# Mutating a nanobody against an archaeal FeoA-like protein

The starting design was a 125-residue nanobody seated against a helix and the neighboring loop of its target, the ferrous iron transporter FeoA-like domain-containing protein from a Thermoprotei archaeon. All structures and binding effects were computed with a model rather than measured.

Target sequence: MPSLSVNNKVFRITEVRGGLSLLQKLIPFGIYPGAKIKVLSIGRKGVLIEVNNSIVFLDNKIFSKIYYRG

Starting nanobody, numbered sequentially along the chain: EVQLVESGGGLVQPGGSLRLSCAASGVTFSDSIMGWFRQAPGKGREFVATHITLSGSGRTNYADSVKGRFTISRDNAGNSVYLQMNSLRAEDTAVYYCLFVPGISLGSGDTYAYWGQGTQVTVSS

On the helix, target Ile27 was surrounded by nanobody Ile33 from CDR1, Thr50 and Ile52 from CDR2, and Phe37 and Phe47 from the framework. CDR2 also reached target Leu20 and Gln24, while CDR3 lay over target Tyr32, Pro33 and Gly34. Each round mutated the working design, the best so far, and was judged against it.

1. The run began with I52E/T111M/Y112S. Ile52 lay against target Leu20, Leu23, Gln24 and Ile27; Thr111 touched target Pro33 and hydrogen-bonded through its backbone to target Arg12, which Tyr112 grazed. The variant scored far below the start. It could not be placed reliably, so no contacts explained the drop.

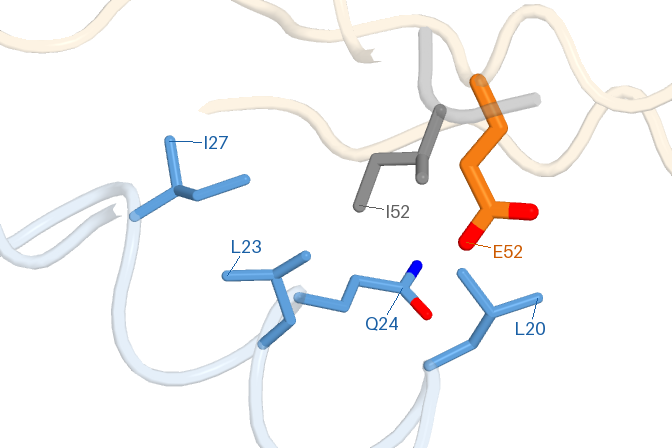
I52E overlaid on the earlier pose, with the old side chain gray, the new one orange, and target Leu20, Leu23, Gln24 and Ile27 blue. Throughout, dashed lines are the polar contacts of just the one model drawn; a bond that most other predictions lack is treated as absent in the text.

2. I52F/L54Y/G107N changed Ile52 on the helix, Leu54 against target Leu20, and Gly107, which skimmed target Thr14 and Glu15. Binding was predicted to weaken greatly, with no dependable pose. Two added rings may have crowded the helix.

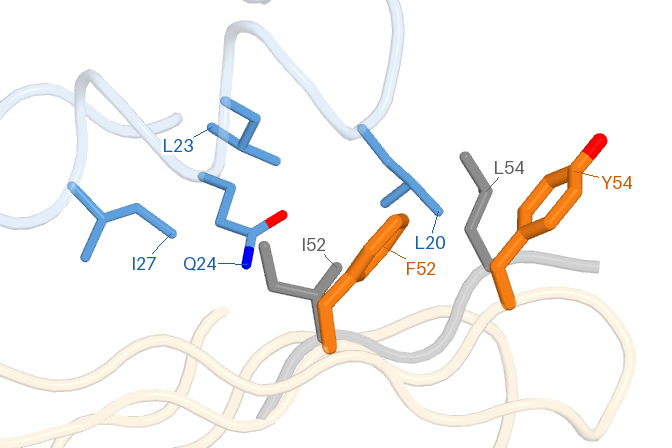
I52F/L54Y on the earlier pose, with target Leu20, Leu23, Gln24 and Ile27.

3. I33V/G109D shortened Ile33, which rested on target Leu23 and Ile27, and replaced a glycine brushing target Thr14. The pair was computed to be highly unfavorable, and its placement was uncertain. Lost packing or a less flexible CDR3 could have been responsible.

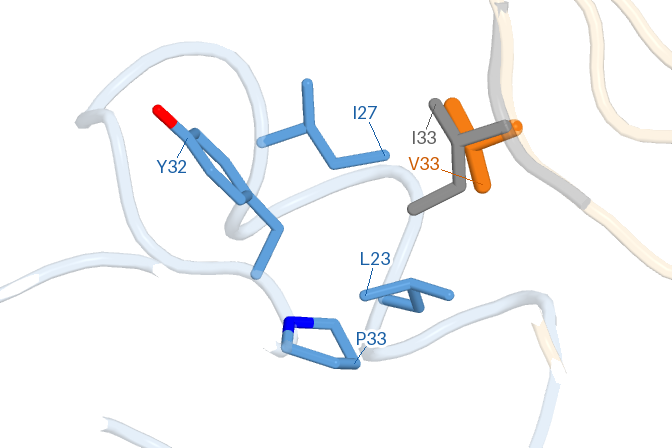
I33V on the earlier pose, with target Leu23, Ile27, Tyr32 and Pro33.

4. R59Y/V101Y replaced Arg59, which touched target Leu20 and Gln24 and hydrogen-bonded to target Ser21, and Val101, which met target Tyr32 and Pro33. It scored far below the working design and had no clear pose. Either site may have lacked room for a rigid ring.

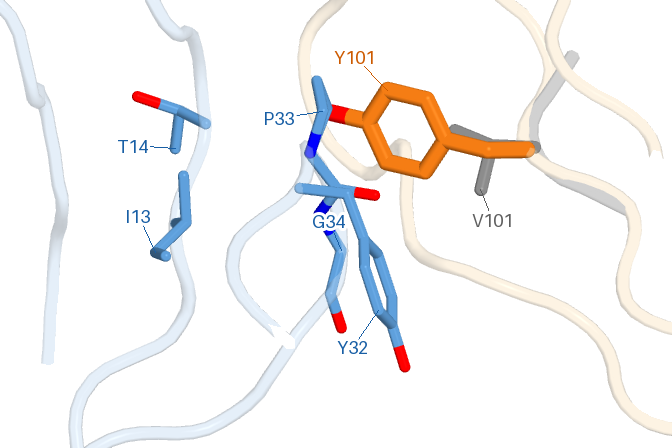
V101Y on the earlier pose, with target Tyr32, Pro33 and Gly34.

5. T111I/Y112W enlarged the two CDR3 residues near target Arg12, Pro33 and Gly34. This nanobody was predicted to bind much more weakly. Without a trustworthy pose, crowding was only a guess.

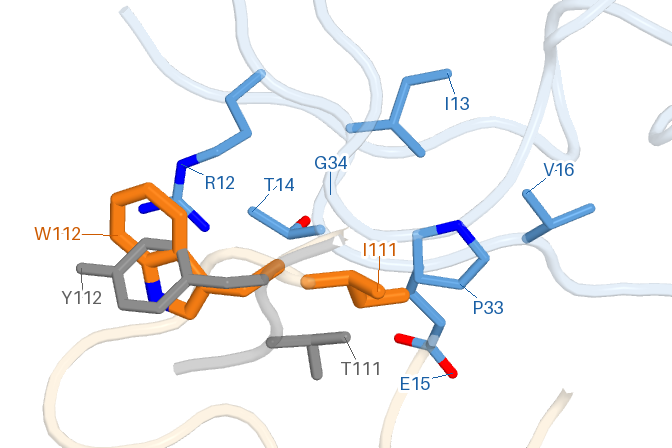
T111I/Y112W on the earlier pose, with target Arg12, Thr14 and Pro33.

6. I33V/G109S trimmed the contact with target Leu23 and Ile27 and replaced the glycine beside target Thr14. It scored far lower and could not be placed with confidence. Aspartate's charge was therefore unlikely to be the whole explanation for round 3, although the two positions remained confounded.

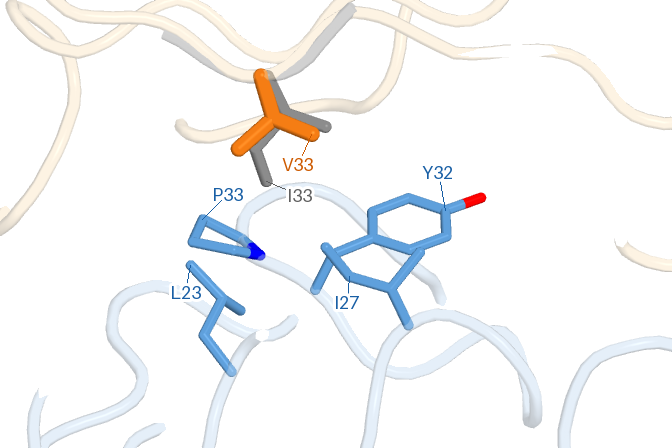
I33V overlaid on the earlier pose near target Leu23 and Ile27.

7. I52Q/T111N/A113D altered Ile52 on the helix, Thr111 on target Pro33, and Ala113 against target Tyr32 and Gly34. The set was computed to be strongly unfavorable, leaving the pose unresolved. Burying a charge at position 113 was one possible cost.

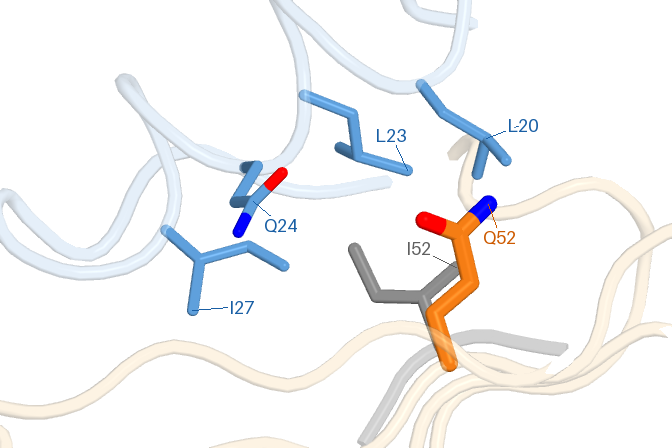
I52Q on the earlier pose, with target Leu20, Leu23, Gln24 and Ile27.

8. V101Y/G107Q enlarged the valine on target Tyr32 and Pro33 and the glycine near target Thr14 and Glu15. Predicted binding weakened sharply, and no reliable pose emerged. The tyrosine shared with round 4 was a suspect, though never tested alone.

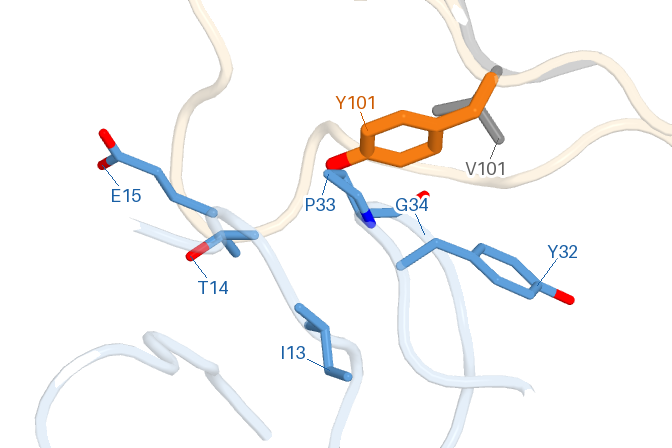
V101Y on the earlier pose, with target Thr14, Tyr32 and Pro33.

9. V101F/A113W put aromatics in place of two small residues touching target Tyr32. The result scored far below the working design. Its placement was doubtful, perhaps because this loop could not accommodate the bulk.

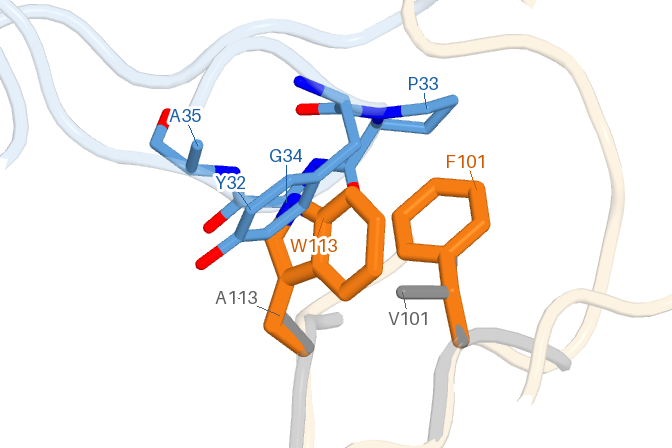
V101F/A113W on the earlier pose, with target Tyr32, Pro33 and Gly34.

10. I52E/A113S changed the isoleucine spanning the helix and the alanine on target Tyr32 and Gly34. The variant was predicted to bind more tightly and became the working design. Glu52 touched only target Gln24, while Ser113 stayed on target Tyr32 and hydrogen-bonded to the backbone of target Pro33 through both its hydroxyl and its backbone. Val101 reached target Ile27, Asp110 met target Thr14, and Thr111 formed a backbone-to-backbone hydrogen bond with that threonine. Better anchoring of CDR3 plausibly helped, but neither mutation could be credited alone.

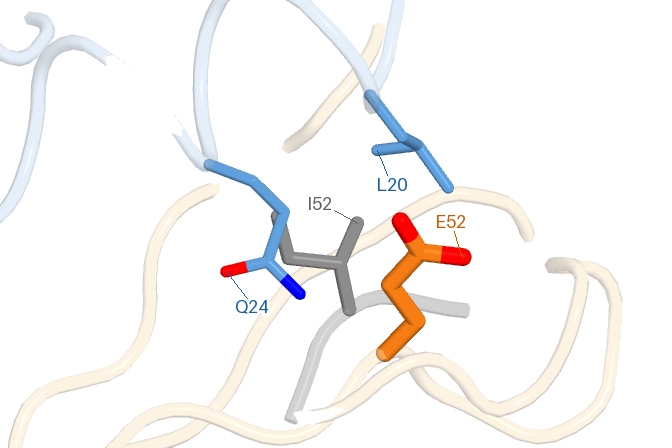
I52E with target Leu20 and Gln24, the old nanobody overlaid on the new pose.

11. S32F/I104Y replaced Ser32, which grazed target Leu20, and Ile104, which had no lasting target contact. It scored above the working design and was carried forward. Neither ring added contacts, and Arg59 lost its hydrogen bond to target Ser21, so the contacts did not explain the gain.

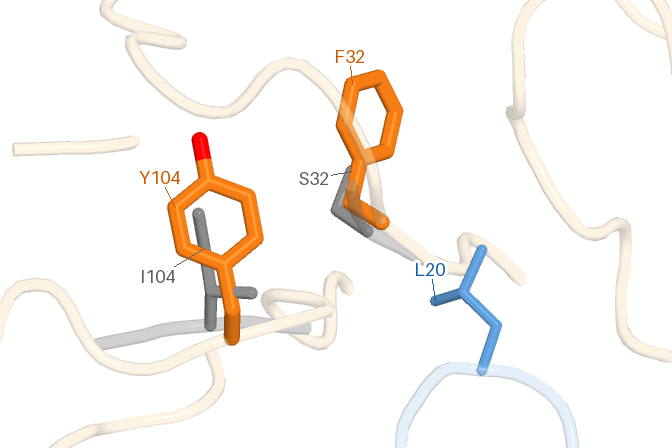
S32F/I104Y with target Leu20.

12. T53M/T111M/Y112K changed Thr53, which made no steady contact, Thr111 at target Thr14 and Pro33, and Tyr112, by now resting on target Arg12. The combination was computed to be favorable and was kept. Met53 stayed clear of the target, Met111 preserved threonine's contacts, and Lys112 only brushed target Pro33 and Gly34. Ser105 lost its packing against target Glu15, as did Asp110 against target Thr14, leaving the benefit unexplained. The working design now held two mutations from round 1, suggesting that Y112S or the different background had mattered there.

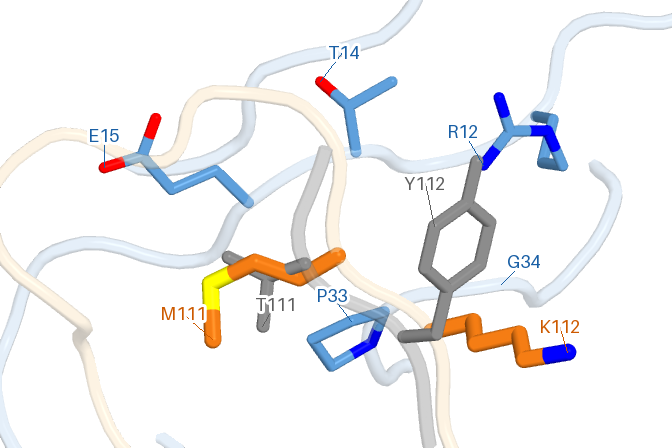
T111M/Y112K with target Arg12, Thr14, Pro33 and Gly34.

13. D31I/E52L made two acidic residues hydrophobic; both had touched target Leu20, and Glu52 also target Gln24. The pair was predicted to weaken binding severely, with no reliable pose. A nearby target leucine was apparently not enough to favor more hydrophobic partners.

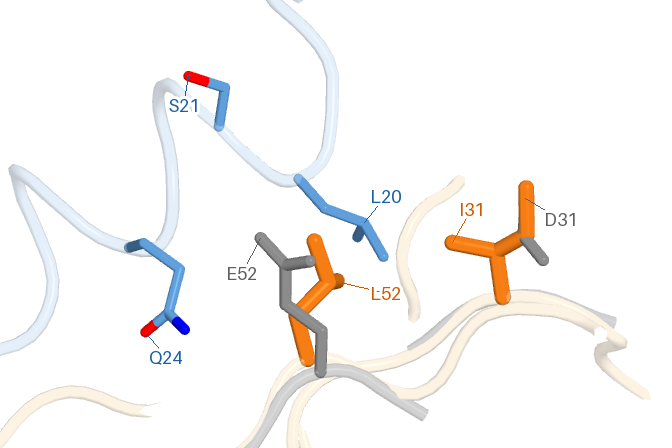
D31I/E52L on the earlier pose, with target Leu20, Ser21 and Gln24.

14. I33W/L54V/Y104W replaced Ile33, now against target Leu20, Leu23, Gln24 and Ile27, along with Leu54 on target Leu20 and Tyr104, which skimmed target Glu15. It scored far below the working design. The nanobody adopted another pose, with Trp33 on target Ser41, Gly43, Leu48 and Phe57, Trp104 grazing that phenylalanine, and Val54 out of contact. Tryptophan may have been too large for the original seat of Ile33.

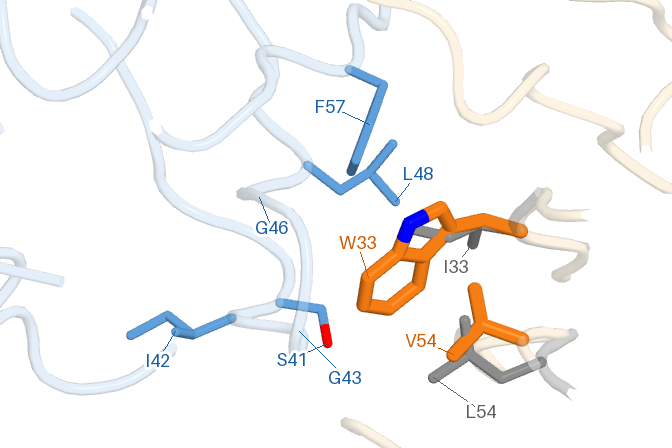
I33W/L54V with target Ser41, Gly43, Leu48 and Phe57, the old nanobody overlaid on the new pose.

15. F32S/E52F reverted the residue grazing target Leu20 and replaced the glutamate on target Leu20 and Gln24. Much weaker binding was predicted. Phe52 kept both contacts and added target Ser21, while Leu99 reached target Ile27 and Met111 target Val16. However, Leu54 left target Leu20, and Arg59 and Asn61 lost their hydrogen bonds with target Gln24. The ring may have disrupted that polar network, though the reversion could also have contributed.

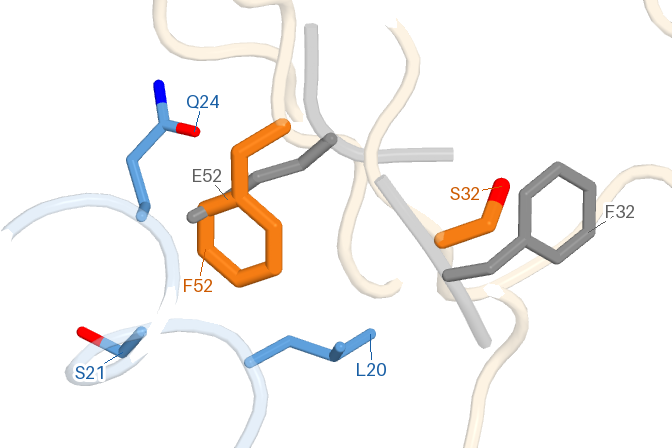
F32S/E52F with target Leu20, Ser21 and Gln24.

16. I33S/G103S/M111L altered Ile33 on the helix, Gly103 lightly touching target Leu20 and Leu23, and Met111 at target Thr14 and Pro33. These mutations were computed to be very unfavorable and left the placement uncertain. Losing isoleucine's hydrophobic packing was a plausible cause.

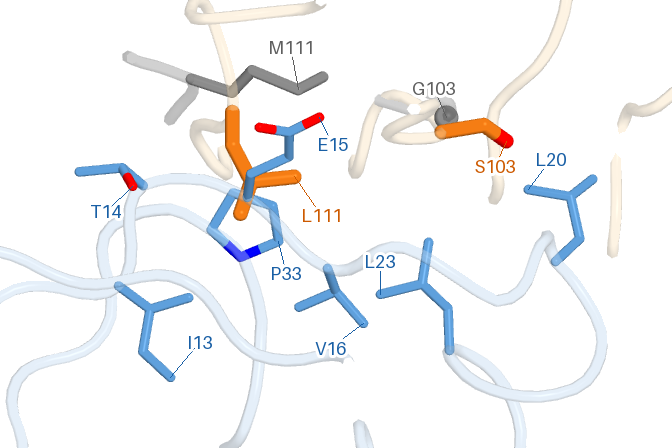
G103S/M111L on the earlier pose, with target Thr14, Leu20, Leu23 and Pro33.

17. E52H/Y104E removed the glutamate against target Leu20 and Gln24 and introduced one where Tyr104 grazed target Glu15. The variant scored far below the working design, without a dependable pose. A ring at position 52 or repulsion from target Glu15 might have accounted for this.

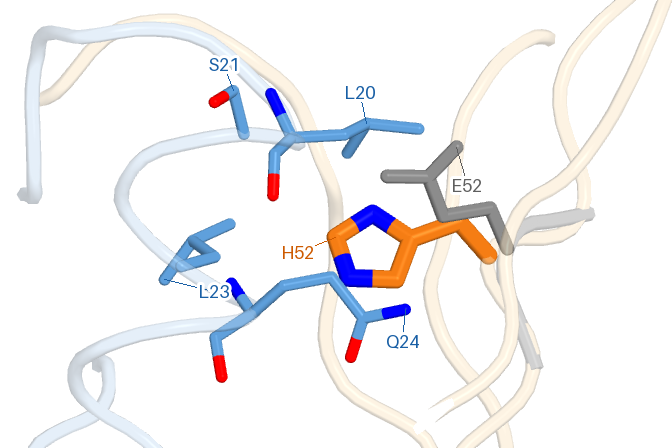
E52H on the earlier pose, with target Leu20, Ser21, Leu23 and Gln24.

The best design came from round 12. It carried S32F/I52E/T53M/I104Y/T111M/Y112K/A113S, had a confidently modelled interface, and was predicted to bind far more tightly than the start.

Final sequence: EVQLVESGGGLVQPGGSLRLSCAASGVTFSDFIMGWFRQAPGKGREFVATHEMLSGSGRTNYADSVKGRFTISRDNAGNSVYLQMNSLRAEDTAVYYCLFVPGYSLGSGDMKSYWGQGTQVTVSS

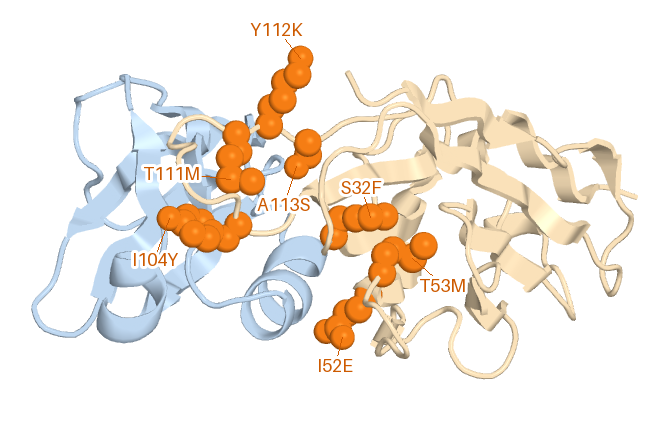
The final complex, with the target pale blue, the nanobody pale orange, and side chains that differ from the start as orange spheres.

The predictions favored a hydrophobic cradle for target Ile27, built from nanobody Ile33, Phe37, Phe47 and Val101. Beside it, they favored polar partners for target Gln24: Thr50, the Arg59 backbone and Asn61 supplied hydrogen bonds, with Glu52 packed alongside. Target Tyr32 was covered by nanobody Leu99, Val101 and Trp115, while the small, polar Ser113 bonded to the backbone of target Pro33. Along the target strands, the backbones of nanobody Gly109 and Met111 held target Thr14, and Asp110 formed salt bridges with target Arg12 and Arg69.

The predictions disfavored combinations that resized Ile33, put rings at nanobody positions 52 or 101, placed bulk or charge at 113, or replaced the CDR3 glycines at 103, 107 and 109. Because every round changed several residues, each of these preferences remained an inference.